Problem Set: An Antibody Fv Against a DNA Mismatch Repair Protein

The target is a DNA mismatch repair protein from Microbacterium, possibly one domain of it.

Target sequence: MITMDTPELPALAWARVQVVGRGRWRVTDRSGRVLGHVHRVATDRGWRYAAERFHLASRSFRRLGEFWTPDEALECLRYQR

Starting antibody Fv, heavy then light chain, each numbered sequentially from its first residue: VH: QVQLQESGGGLVQPRGSLKLSCAASGFTFSFYTMNWVRQAPGKGLEWVARIDSFISETATYYADSVRDRFTISRDDSQSMLYLQMNNLKTEDTGIYYCVRSATLSDGDYWGQGTTLTVSS VL: DIQLTQSPSSLAVSAGEKVTMNCKSSQNLYNSAMGKNRLAWYRQKPGQSPKLLIYWASTRESGVPDRFTGSGSGTDFTLTISSVQAEDLAVYYCKQWDQYITFGGGTKLEIK

Backbone model:
């Protein structure tokens, strides 16, 4: 199996963000646990950013909400379970 | 502590150009959407431009009053926000504020402002 | 664009009185994902930059006295000052930050 080597972006105090696809970012906490994804969505009024929670037990993502800014989507992952 | 400090204001003739700067500190600048907001003398507050973080590939948005004349940009390595203003008009006169908008968990932060005067 | 209409445009009251001012939005500001409205209130004292008082319609910013209360939802919002003090002489602005940032025209508060 070939592991994908994704360049690491600047870190927040509480998380790291990695590109994992076109318009999709993985958010991990500082210990390496996956918190979820941010997914960019095109709309007729511009870009929106979906926050998706990763649930380890089911190994799946659940949409938490959509936001007009990526920083709100990141904070949604930080504070919402 | 979040801090924003604008600079680069001054006196410019109509149709002139000027570039404003904002130095940011106390937060991971590259992750945040940033804005310019202005206020004409004795008038209310007017949003000017927005630039998103690297996640949006730094998408930019402008008020109709400044579209095609102003360019917002950022340098994440230096934590700097910029506003290039071309073809300036007297109605562009005012105080220009660097603003990090309120987030889900935090209020917004404003600099002290820098003054632009467009006068012949 | 979302328009914010503030009323009244100005008012004058005596210290200790209650003040209510309104902000009406042309579009619903409720964010269903967060269960909160994208509306904020600012105080701008003469010669100073705007200072955030309230965000998410009713959340008081740190250090803001509890005499300032934000309320309302959807398109209609209210800032209330329960007992006005001399330092509250200012212009008050509402702001929304849904897609873009839009400000109301302001309400000027004078102390008799």
């Amino acid at each position: 199996m070939i592991t994908m080597d994704t360049p690491e972006l600047p870190a927040l105090a509480w998380a790291r963000v990695q590109v994992v696809g076109r318009g999709r970012w993985r958010v991990t906490d500082r210990s390496g646990r996956v918190l979820g994804h941010v997914h960019r969505v095109a709309t007729d009024r511009g870009w929106r950013y979906a926050a998706e929670r990763f649930h380890l037990a089911s190994r799946s993502f659940r949409r938490l909400g959509e936001f007009w800014t990526p920083d709100e989507a990141l904070e949604c992952l930080r504070y919402q379970r | 502590q979040v801090q924003l400090q604008e600079s680069g204001g001054g006196l410019v003739q109509p149709r002139g150009s000027l570039k404003l700067s904002c130095a940011a500190s106390g937060f991971t600048f590259s992750f945040y959407t940033m804005n310019w907001v202005r206020q004409a003398p004795g008038k209310g507050l007017e949003w000017v431009a927005r630039i998103d973080s690297f996640i949006s590939e730094t998408a930019t948005y402008y008020a109709d009053s400044v579209r095609d004349r102003f360019t917002i940009s950022r340098d994440d390595s230096q934590s700097m926000l910029y506003l290039q203003m071309n073809n300036l008009k007297t109605e562009d006169t005012g105080i220009y504020y660097c603003v990090r908008s309120a987030t889900l968990s935090d209020g917004d932060y404003w600099g002290q402002g820098t003054t632009l005067t467009v006068s012949s | 664009d979302i328009q914010l209409t503030q009323s009244p445009s100005s008012l004058a009251v005596s210290a200790g009185e209650k003040v209510t001012m309104n902000c009406k939005s042309s579009q619903n500001l409720y964010n269903s994902a967060m269960g909160k409205n994208r509306l904020a209130w600012y105080r701008q004292k003469p010669g100073q930059s705007p200072k955030l008082l309230i965000y998410w319609a009713s959340t008081r910013e740190s250090g803001v006295p509890d005499r300032f209360t934000g309320s309302g939802s959807g398109t209609d919002f209210t800032l209330t000052i329960s007992s006005v003090q001399a330092e509250d002489l200012a212009v008050y602005y509402c702001k929304q930050w849904d897609q873009y940032i839009t400000f109301g025209g302001g309400t000027k508060l004078e102390i008799k």

No laboratory measurement supports anything below: the structures and the binding outcomes alike are computed predictions.

Step 1. Take the replacements R50M/D52E in the heavy chain and A33V/R38M in the light chain. Heavy Arg50 hydrogen-bonds to the backbone of target Trp68, while heavy Asp52 only grazes Tyr49 and Trp68. Light Ala33 packs against Phe67, and light Arg38 forms a salt bridge with Glu72. Judge the variant: does binding to the target drop?
Prediction: Yes, it drops, and the baseline stays as it was. The model finds no trustworthy placement for the variant, so no new contacts can be read. A likely factor is that neither methionine can replace arginine's charge and hydrogen bonding, but four replacements arrive together and none can be singled out.

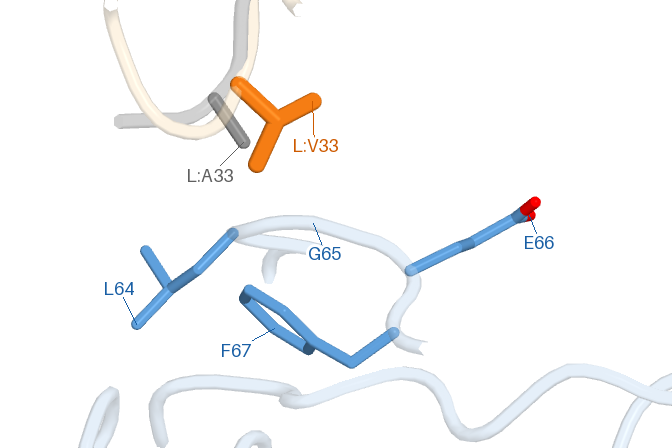
Light A33V near target residues Leu64, Gly65, Glu66 and Phe67, with the old side chain in gray, the new one in orange and the target in blue. Dashes in these pictures mark polar contacts in a single prediction; the description keeps to bonds found in a majority of the models.

Step 2. Heavy Leu104 packs on target Phe67, Glu72, Glu75 and Cys76, and its backbone hydrogen-bonds to Glu75. In a hypothetical where the baseline acquires heavy L104T, which direction would binding move?
Prediction: Upward, most likely, and Thr104 joins the baseline. It touches only Asp71 and Glu75. Nearby, heavy Asp52 gains packing on Pro70 and light Met34 on Cys76, while heavy Thr103 trades its contacts with Glu75 for packing on Glu72. These shifts do not clearly explain the gain, since the leucine made more contacts itself.

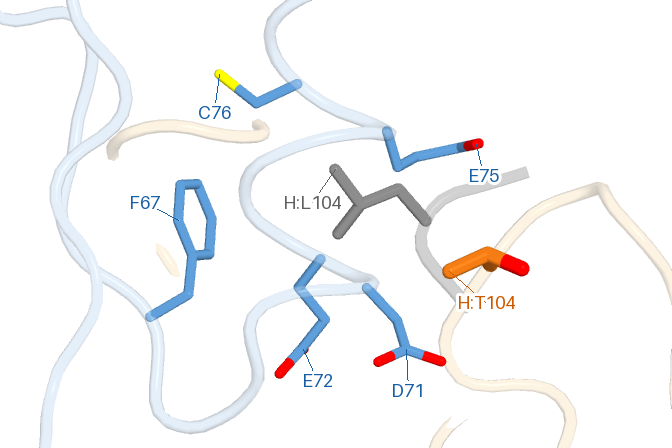
Heavy L104T beside target residues Phe67, Asp71, Glu72, Glu75 and Cys76.

Step 3. Light Met34 packs on target Phe67, Cys76 and Gln80. Does light M34F favour binding or disfavour it?
Prediction: Disfavours it, by a large margin, so Met34 stays in the baseline. No reliable pose emerges, and the contacts cannot say why. Phenylalanine is also hydrophobic but stiffer than methionine, so it may be harder to accommodate in this particular setting.

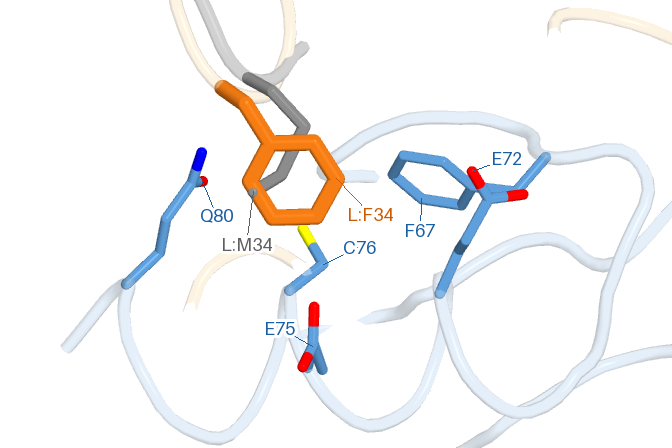
Light M34F beside target residues Phe67, Glu72, Glu75, Cys76 and Gln80.

Step 4. Heavy Ser105 hydrogen-bonds to target Glu75 through both backbone and side chain. Light Asp98 hydrogen-bonds to Trp68. Is the interaction with the target likely to be reinforced by heavy S105N with light D98W?
Prediction: No, it is likely to be badly undermined, and the baseline is unchanged. The complex has no dependable modelled arrangement. Both new side chains are larger than the old ones, so crowding is a plausible cause, though the two replacements cannot be separated.

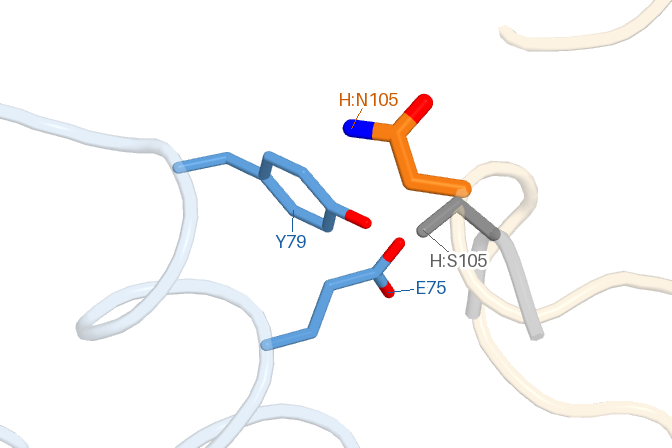
Heavy S105N beside target residues Glu75 and Tyr79.

Step 5. Heavy Glu57 packs on target Arg40 and forms a salt bridge with it; light Asp98 hydrogen-bonds to Trp68. Say whether heavy E57P with light D98V hurts or helps binding.
Prediction: Helps, and both replacements enter the baseline. Pro57 merely brushes Arg40, while Val98 keeps a hydrogen bond to Trp68 through its backbone. Elsewhere, heavy Asp52 gains a hydrogen bond to Tyr49, heavy Phe54 reaches Leu9 and heavy Ile55 packs on Arg40. Those gains may offset the lost salt bridge, but the pair does not reveal which replacement matters.

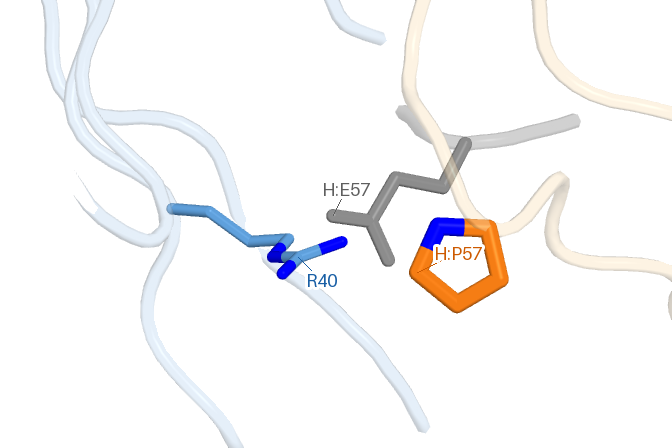
Heavy E57P beside target residue Arg40.

Step 6. Heavy Ser53 hydrogen-bonds to target Asp71. So if I introduce heavy S53R, does binding go down?
Prediction: Yes, it drops a long way, and Ser53 is kept. Arg53 makes no lasting contact with the target, despite a charge opposite to that of Asp71. Heavy Phe31 also loses its packing on Val17 and Leu74. The likely reason is size: the long arginine does not take over the small serine's place.

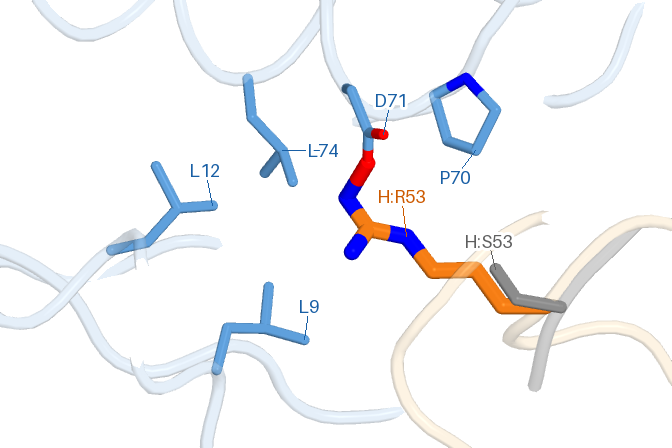
Heavy S53R with the old binder laid onto the new pose, beside target residues Leu9, Leu12, Pro70, Asp71 and Leu74.

Step 7. Heavy Ser56 hydrogen-bonds to target Arg40 through its backbone, and light Met34 packs on Phe67, Cys76 and Gln80. Judge heavy S56P with light M34F: does binding drop?
Prediction: Yes, it drops, leaving the baseline in place. Pro56 retains the backbone hydrogen bond, and Phe34 still packs on Phe67 and Cys76 but not on Gln80. Heavy Asp52 loses its hydrogen bond to Tyr49, and heavy Phe54 leaves Trp25. Losing those contacts may contribute; the blame cannot be divided between the replacements.

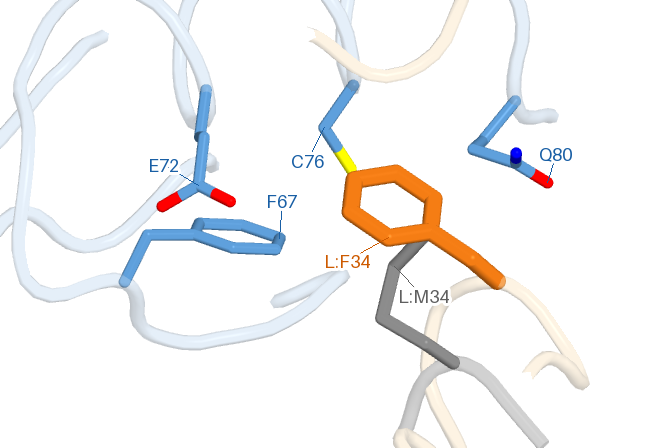
Light M34F beside target residues Phe67, Glu72, Cys76 and Gln80.

Step 8. Heavy Ser53 hydrogen-bonds to target Asp71, while heavy Pro57 scarcely meets Arg40. In a hypothetical where the baseline acquires heavy S53N/P57L, which direction would binding move?
Prediction: Downward, most likely, and neither replacement is kept. Leu57 gains packing on Trp25 and Arg40, but Asn53 has no stable contact. Heavy Phe54 loses Leu9, and heavy Ile55 exchanges Arg40 and Tyr49 for Val19. The larger asparagine is polar too, yet the hydrogen bond to Asp71 is gone, which may outweigh what leucine adds.

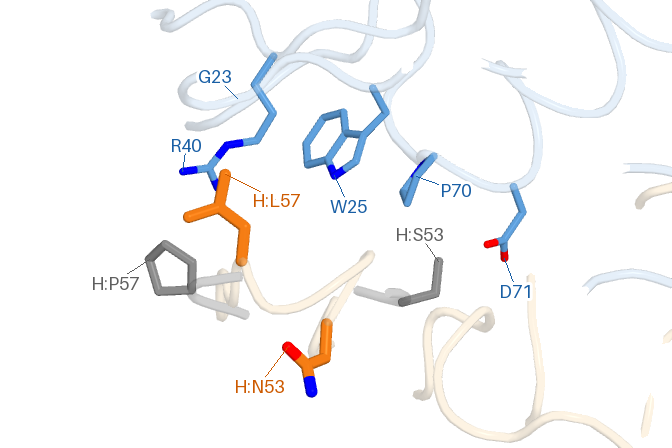
Heavy P57L and S53N beside target residues Gly23, Trp25, Arg40, Pro70 and Asp71.

Step 9. Heavy Tyr32 lightly touches target Asp71, and heavy Thr104 packs on Glu72 and Glu75. Does heavy Y32R/T104L favour binding or disfavour it?
Prediction: Favours it, and both replacements are carried forward. Arg32 forms a salt bridge with Asp71, a natural pairing of opposite charges. Leu104 regains packing on Phe67, Glu72, Glu75 and Cys76, plus a backbone hydrogen bond to Glu75. Either change could drive the gain. Leucine's return does not contradict Step 2, because its surroundings have changed.

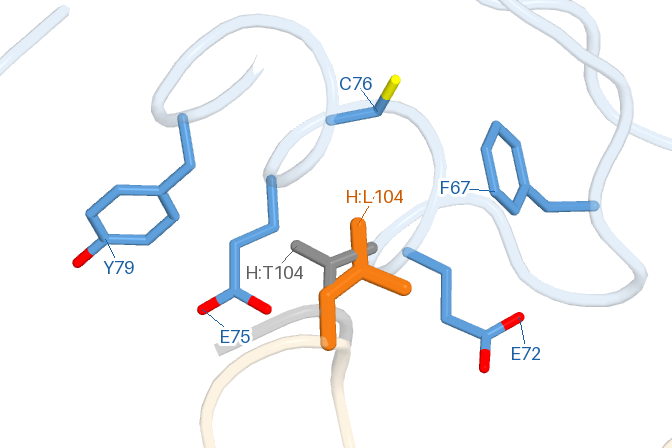
Heavy T104L beside target residues Phe67, Glu72, Glu75, Cys76 and Tyr79.

Step 10. Heavy Thr33 packs on target Thr69 and hydrogen-bonds to Asp71 through both backbone and side chain. Heavy Leu104 has the contacts just described. Is the interaction likely to be reinforced by heavy T33K/L104N?
Prediction: No, it is likely to be severely undermined, and the baseline holds. There is no credible pose to inspect. Lysine is much longer than threonine and may not fit its place. Asparagine gives up leucine's hydrophobic surface, but threonine's success at 104 in Step 2 means polarity alone is not a sufficient explanation.

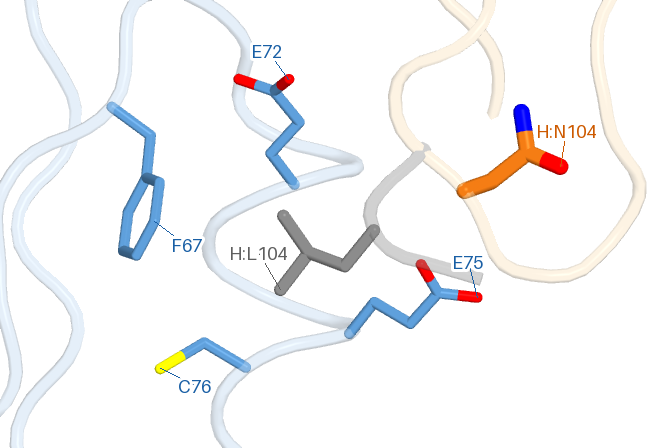
Heavy L104N laid onto the earlier design's pose, beside target residues Phe67, Glu72, Glu75 and Cys76.

Step 11. Heavy Arg32 forms a salt bridge with target Asp71; heavy Ser105 hydrogen-bonds to Glu75 through backbone and side chain. Say whether heavy R32Y/S105P hurts or helps binding.
Prediction: Hurts, heavily, so the baseline keeps Arg32 and Ser105. Tyr32 hardly reaches Asp71, and Pro105 packs on Arg78 and Tyr79 without either hydrogen bond to Glu75. Proline has neither serine's hydroxyl nor a backbone N–H, so lost polar contacts are a reasonable explanation, alongside the missing salt bridge.

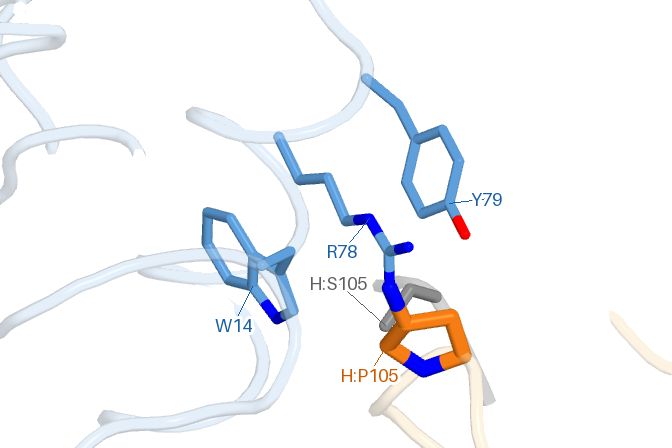
Heavy S105P with the old binder laid onto the new pose, beside target residues Trp14, Arg78 and Tyr79.

Step 12. Heavy Arg32 is paired with target Asp71, and heavy Leu104 packs on Phe67, Glu72, Glu75 and Cys76 while its backbone hydrogen-bonds to Glu75. So if I introduce heavy R32Q/L104V, does binding go down?
Prediction: Yes, it drops, and the baseline does not move. Neutral Gln32 has little contact with Asp71. Val104 keeps the backbone hydrogen bond but packs only on Glu75 and Tyr79, and heavy Ser105 loses both its hydrogen bonds to Glu75. Lost charge and a shorter hydrophobic side chain may both contribute.

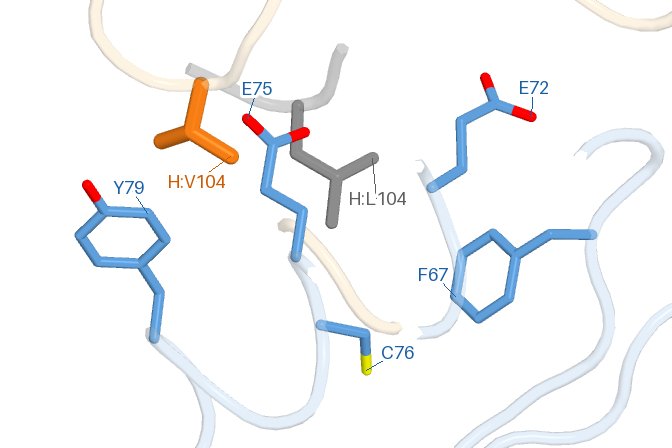
Heavy L104V beside target residues Phe67, Glu72, Glu75, Cys76 and Tyr79.

Step 13. Heavy Phe31 packs on target Leu9, Pro10, Leu12, Val17 and Leu74, and heavy Ser53 hydrogen-bonds to Asp71. Light Ala33 skims Leu64 and Gly65, while light Gln99 packs on Arg45 and Trp68. Judge heavy F31A/S53R with light A33N/Q99K: does binding drop?
Prediction: Yes, it drops sharply, and all four are discarded. Ala31 has only faint contact with Leu12 and Asp71, and Arg53 barely meets Pro70. Asn33 remains peripheral, while Lys99 still packs on Arg45 and Trp68. Removing phenylalanine's broad hydrophobic surface is a likely contributor, not a proven sole cause.

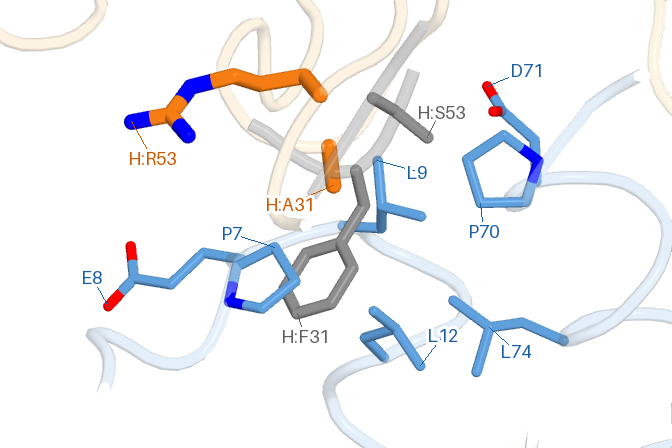
Heavy F31A and S53R beside target residues Pro7, Glu8, Leu9, Leu12, Pro70, Asp71 and Leu74.

Step 14. Heavy Asp52 hydrogen-bonds to target Tyr49 and packs on Tyr49 and Pro70. Heavy Phe54 packs on Trp25, Pro70 and Leu74, heavy Ile55 on Trp25, and heavy Ser105 hydrogen-bonds twice to Glu75. In a hypothetical where the baseline acquires heavy D52E/F54H/I55M/S105T, which direction would binding move?
Prediction: Far downward, most likely; the baseline survives intact. Glu52 loses the hydrogen bond, and His54 shifts to Leu9 and Pro10. Met55 gains Val38, Pro70 and Leu74, while Thr105 keeps both hydrogen bonds. Heavy Arg50 and Ser53 lose theirs to Trp68 and Asp71. Those polar losses may outweigh the added packing.

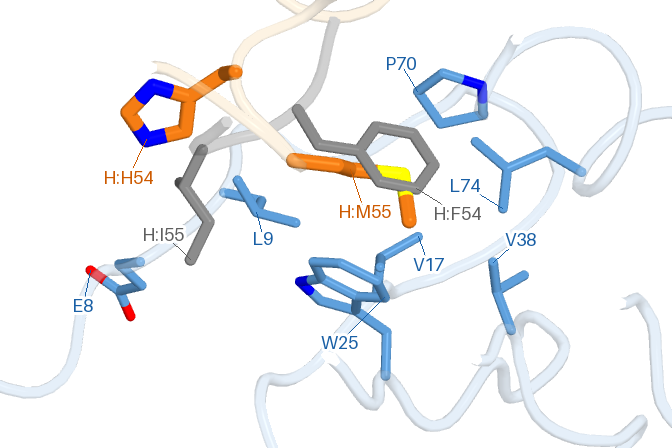
Heavy I55M and F54H beside target residues Glu8, Leu9, Val17, Trp25, Val38, Pro70 and Leu74.

Step 15. Heavy Thr33 packs on target Thr69 and makes backbone and side-chain hydrogen bonds to Asp71; light Arg38 forms a salt bridge with Glu72. Does heavy T33I with light R38K favour binding or disfavour it?
Prediction: Disfavours it strongly, and the baseline remains. The model offers no convincing pose. Isoleucine cannot make threonine's side-chain hydrogen bond, a probable handicap. Lysine preserves the positive charge, so its share of the loss is unclear.

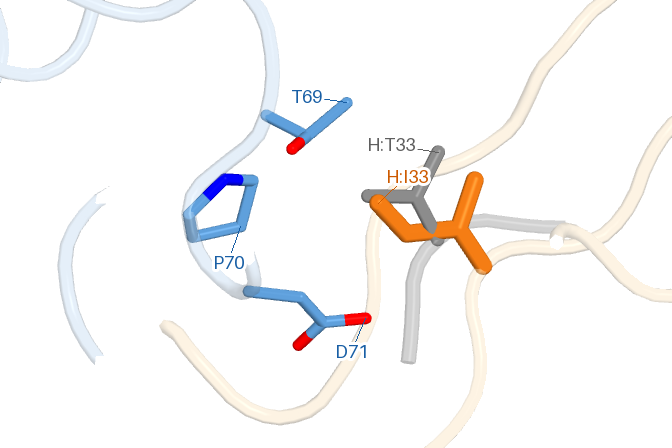
Heavy T33I beside target residues Thr69, Pro70 and Asp71.

Step 16. Heavy Ser56 slightly touches target Trp25 and Arg40, and heavy Thr58 has no stable contact. Light Met34 packs on Phe67 and Gln80, and light Tyr100 hydrogen-bonds to the backbone of Arg45. Is the interaction likely to be reinforced by heavy S56P/T58Y with light M34F/Y100F?
Prediction: Yes, likely reinforced, and all four enter the baseline. Phe34 packs on Phe67, Glu72, Cys76 and Gln80. Phe100 loses the hydrogen bond, and neither Pro56 nor Tyr58 holds a lasting contact. Phe34's wider aromatic packing may help, but its earlier failures show that it depends on its surroundings.

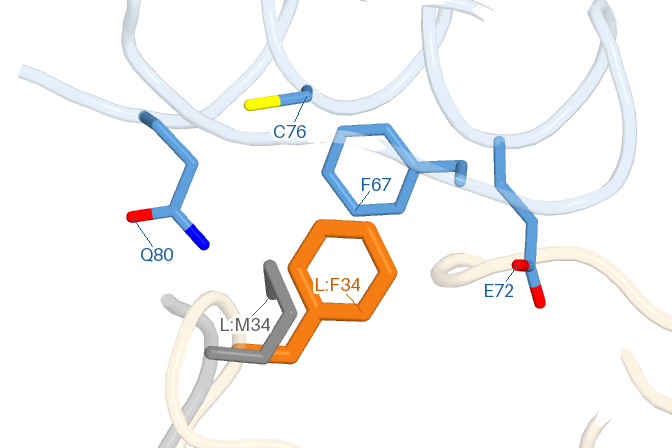
Light M34F beside target residues Phe67, Glu72, Cys76 and Gln80.

Step 17. Heavy Phe31 packs on target Leu9, Pro10, Leu12, Val17 and Leu74, while light Val98 lightly meets Trp68. Say whether heavy F31M with light V98A hurts or helps binding.
Prediction: Hurts, by a wide margin, and neither is adopted. Met31 packs only on Pro10 and Leu12, while Ala98 makes a backbone hydrogen bond to Trp68. Heavy Ile55 also loses Trp25. The reduced hydrophobic contact at 31 is the likelier problem, though the pair leaves some doubt.

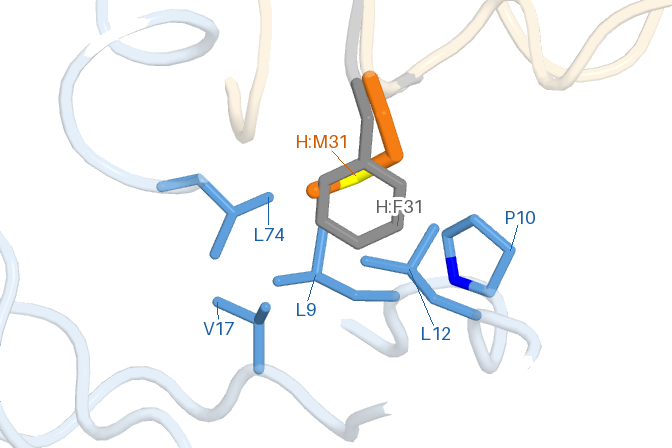
Heavy F31M beside target residues Leu9, Pro10, Leu12, Val17 and Leu74.

The overall best is therefore the baseline set in Step 16, predicted to bind far better than the starting design. It carries heavy Y32R/S56P/E57P/T58Y and light M34F/D98V/Y100F; heavy 104 is leucine again.

Final design, heavy then light chain: VH: QVQLQESGGGLVQPRGSLKLSCAASGFTFSFRTMNWVRQAPGKGLEWVARIDSFIPPYATYYADSVRDRFTISRDDSQSMLYLQMNNLKTEDTGIYYCVRSATLSDGDYWGQGTTLTVSS VL: DIQLTQSPSSLAVSAGEKVTMNCKSSQNLYNSAFGKNRLAWYRQKPGQSPKLLIYWASTRESGVPDRFTGSGSGTDFTLTISSVQAEDLAVYYCKQWVQFITFGGGTKLEIK

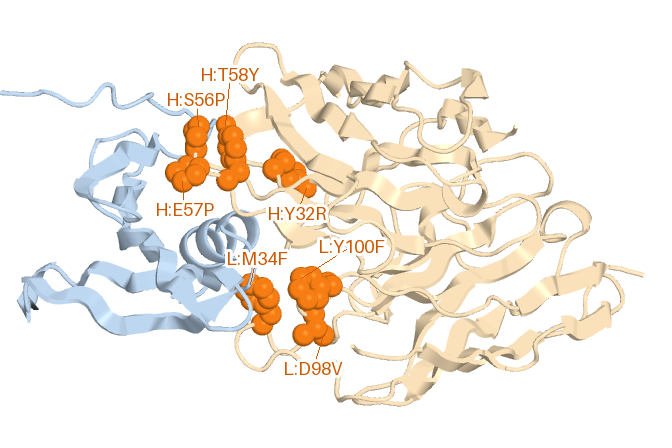
The whole final complex, with the target in pale blue, the binder in pale orange and the side chains that differ from the start as orange spheres.

What does this target want from a binder? The predictions favor a broad hydrophobic side chain at heavy 31, where phenylalanine spans Leu9, Pro10, Leu12, Val17 and Leu74; alanine and methionine both fare badly, though in company. Heavy Phe54 and Ile55 extend this greasy surface around Trp25.

Beside it, small polar residues suit Asp71 and Glu75. Keep serine at heavy 53: arginine fails even alone, and asparagine fails in a pair. Keep threonine at heavy 33 and serine at heavy 105, where every replacement tried loses, always alongside others. Heavy Arg50, which hydrogen-bonds to Trp68's backbone, also merits keeping.

Light Arg38 faces Glu72, and no substitute tried there succeeds, though none is tested alone. Arginine at heavy 32 is favored only tentatively, since its salt bridge with Asp71 is not among the final design's confident contacts.

Other positions depend on context. Heavy 104 accepts threonine early and leucine later, while valine and asparagine lose in combinations. Light Phe34 fails alone but succeeds in the last winning set. Proline at heavy 57 and valine at light 98 are supported only as a pair. Above all, avoid trading the small polar residues for bulk, or shrinking heavy Phe31.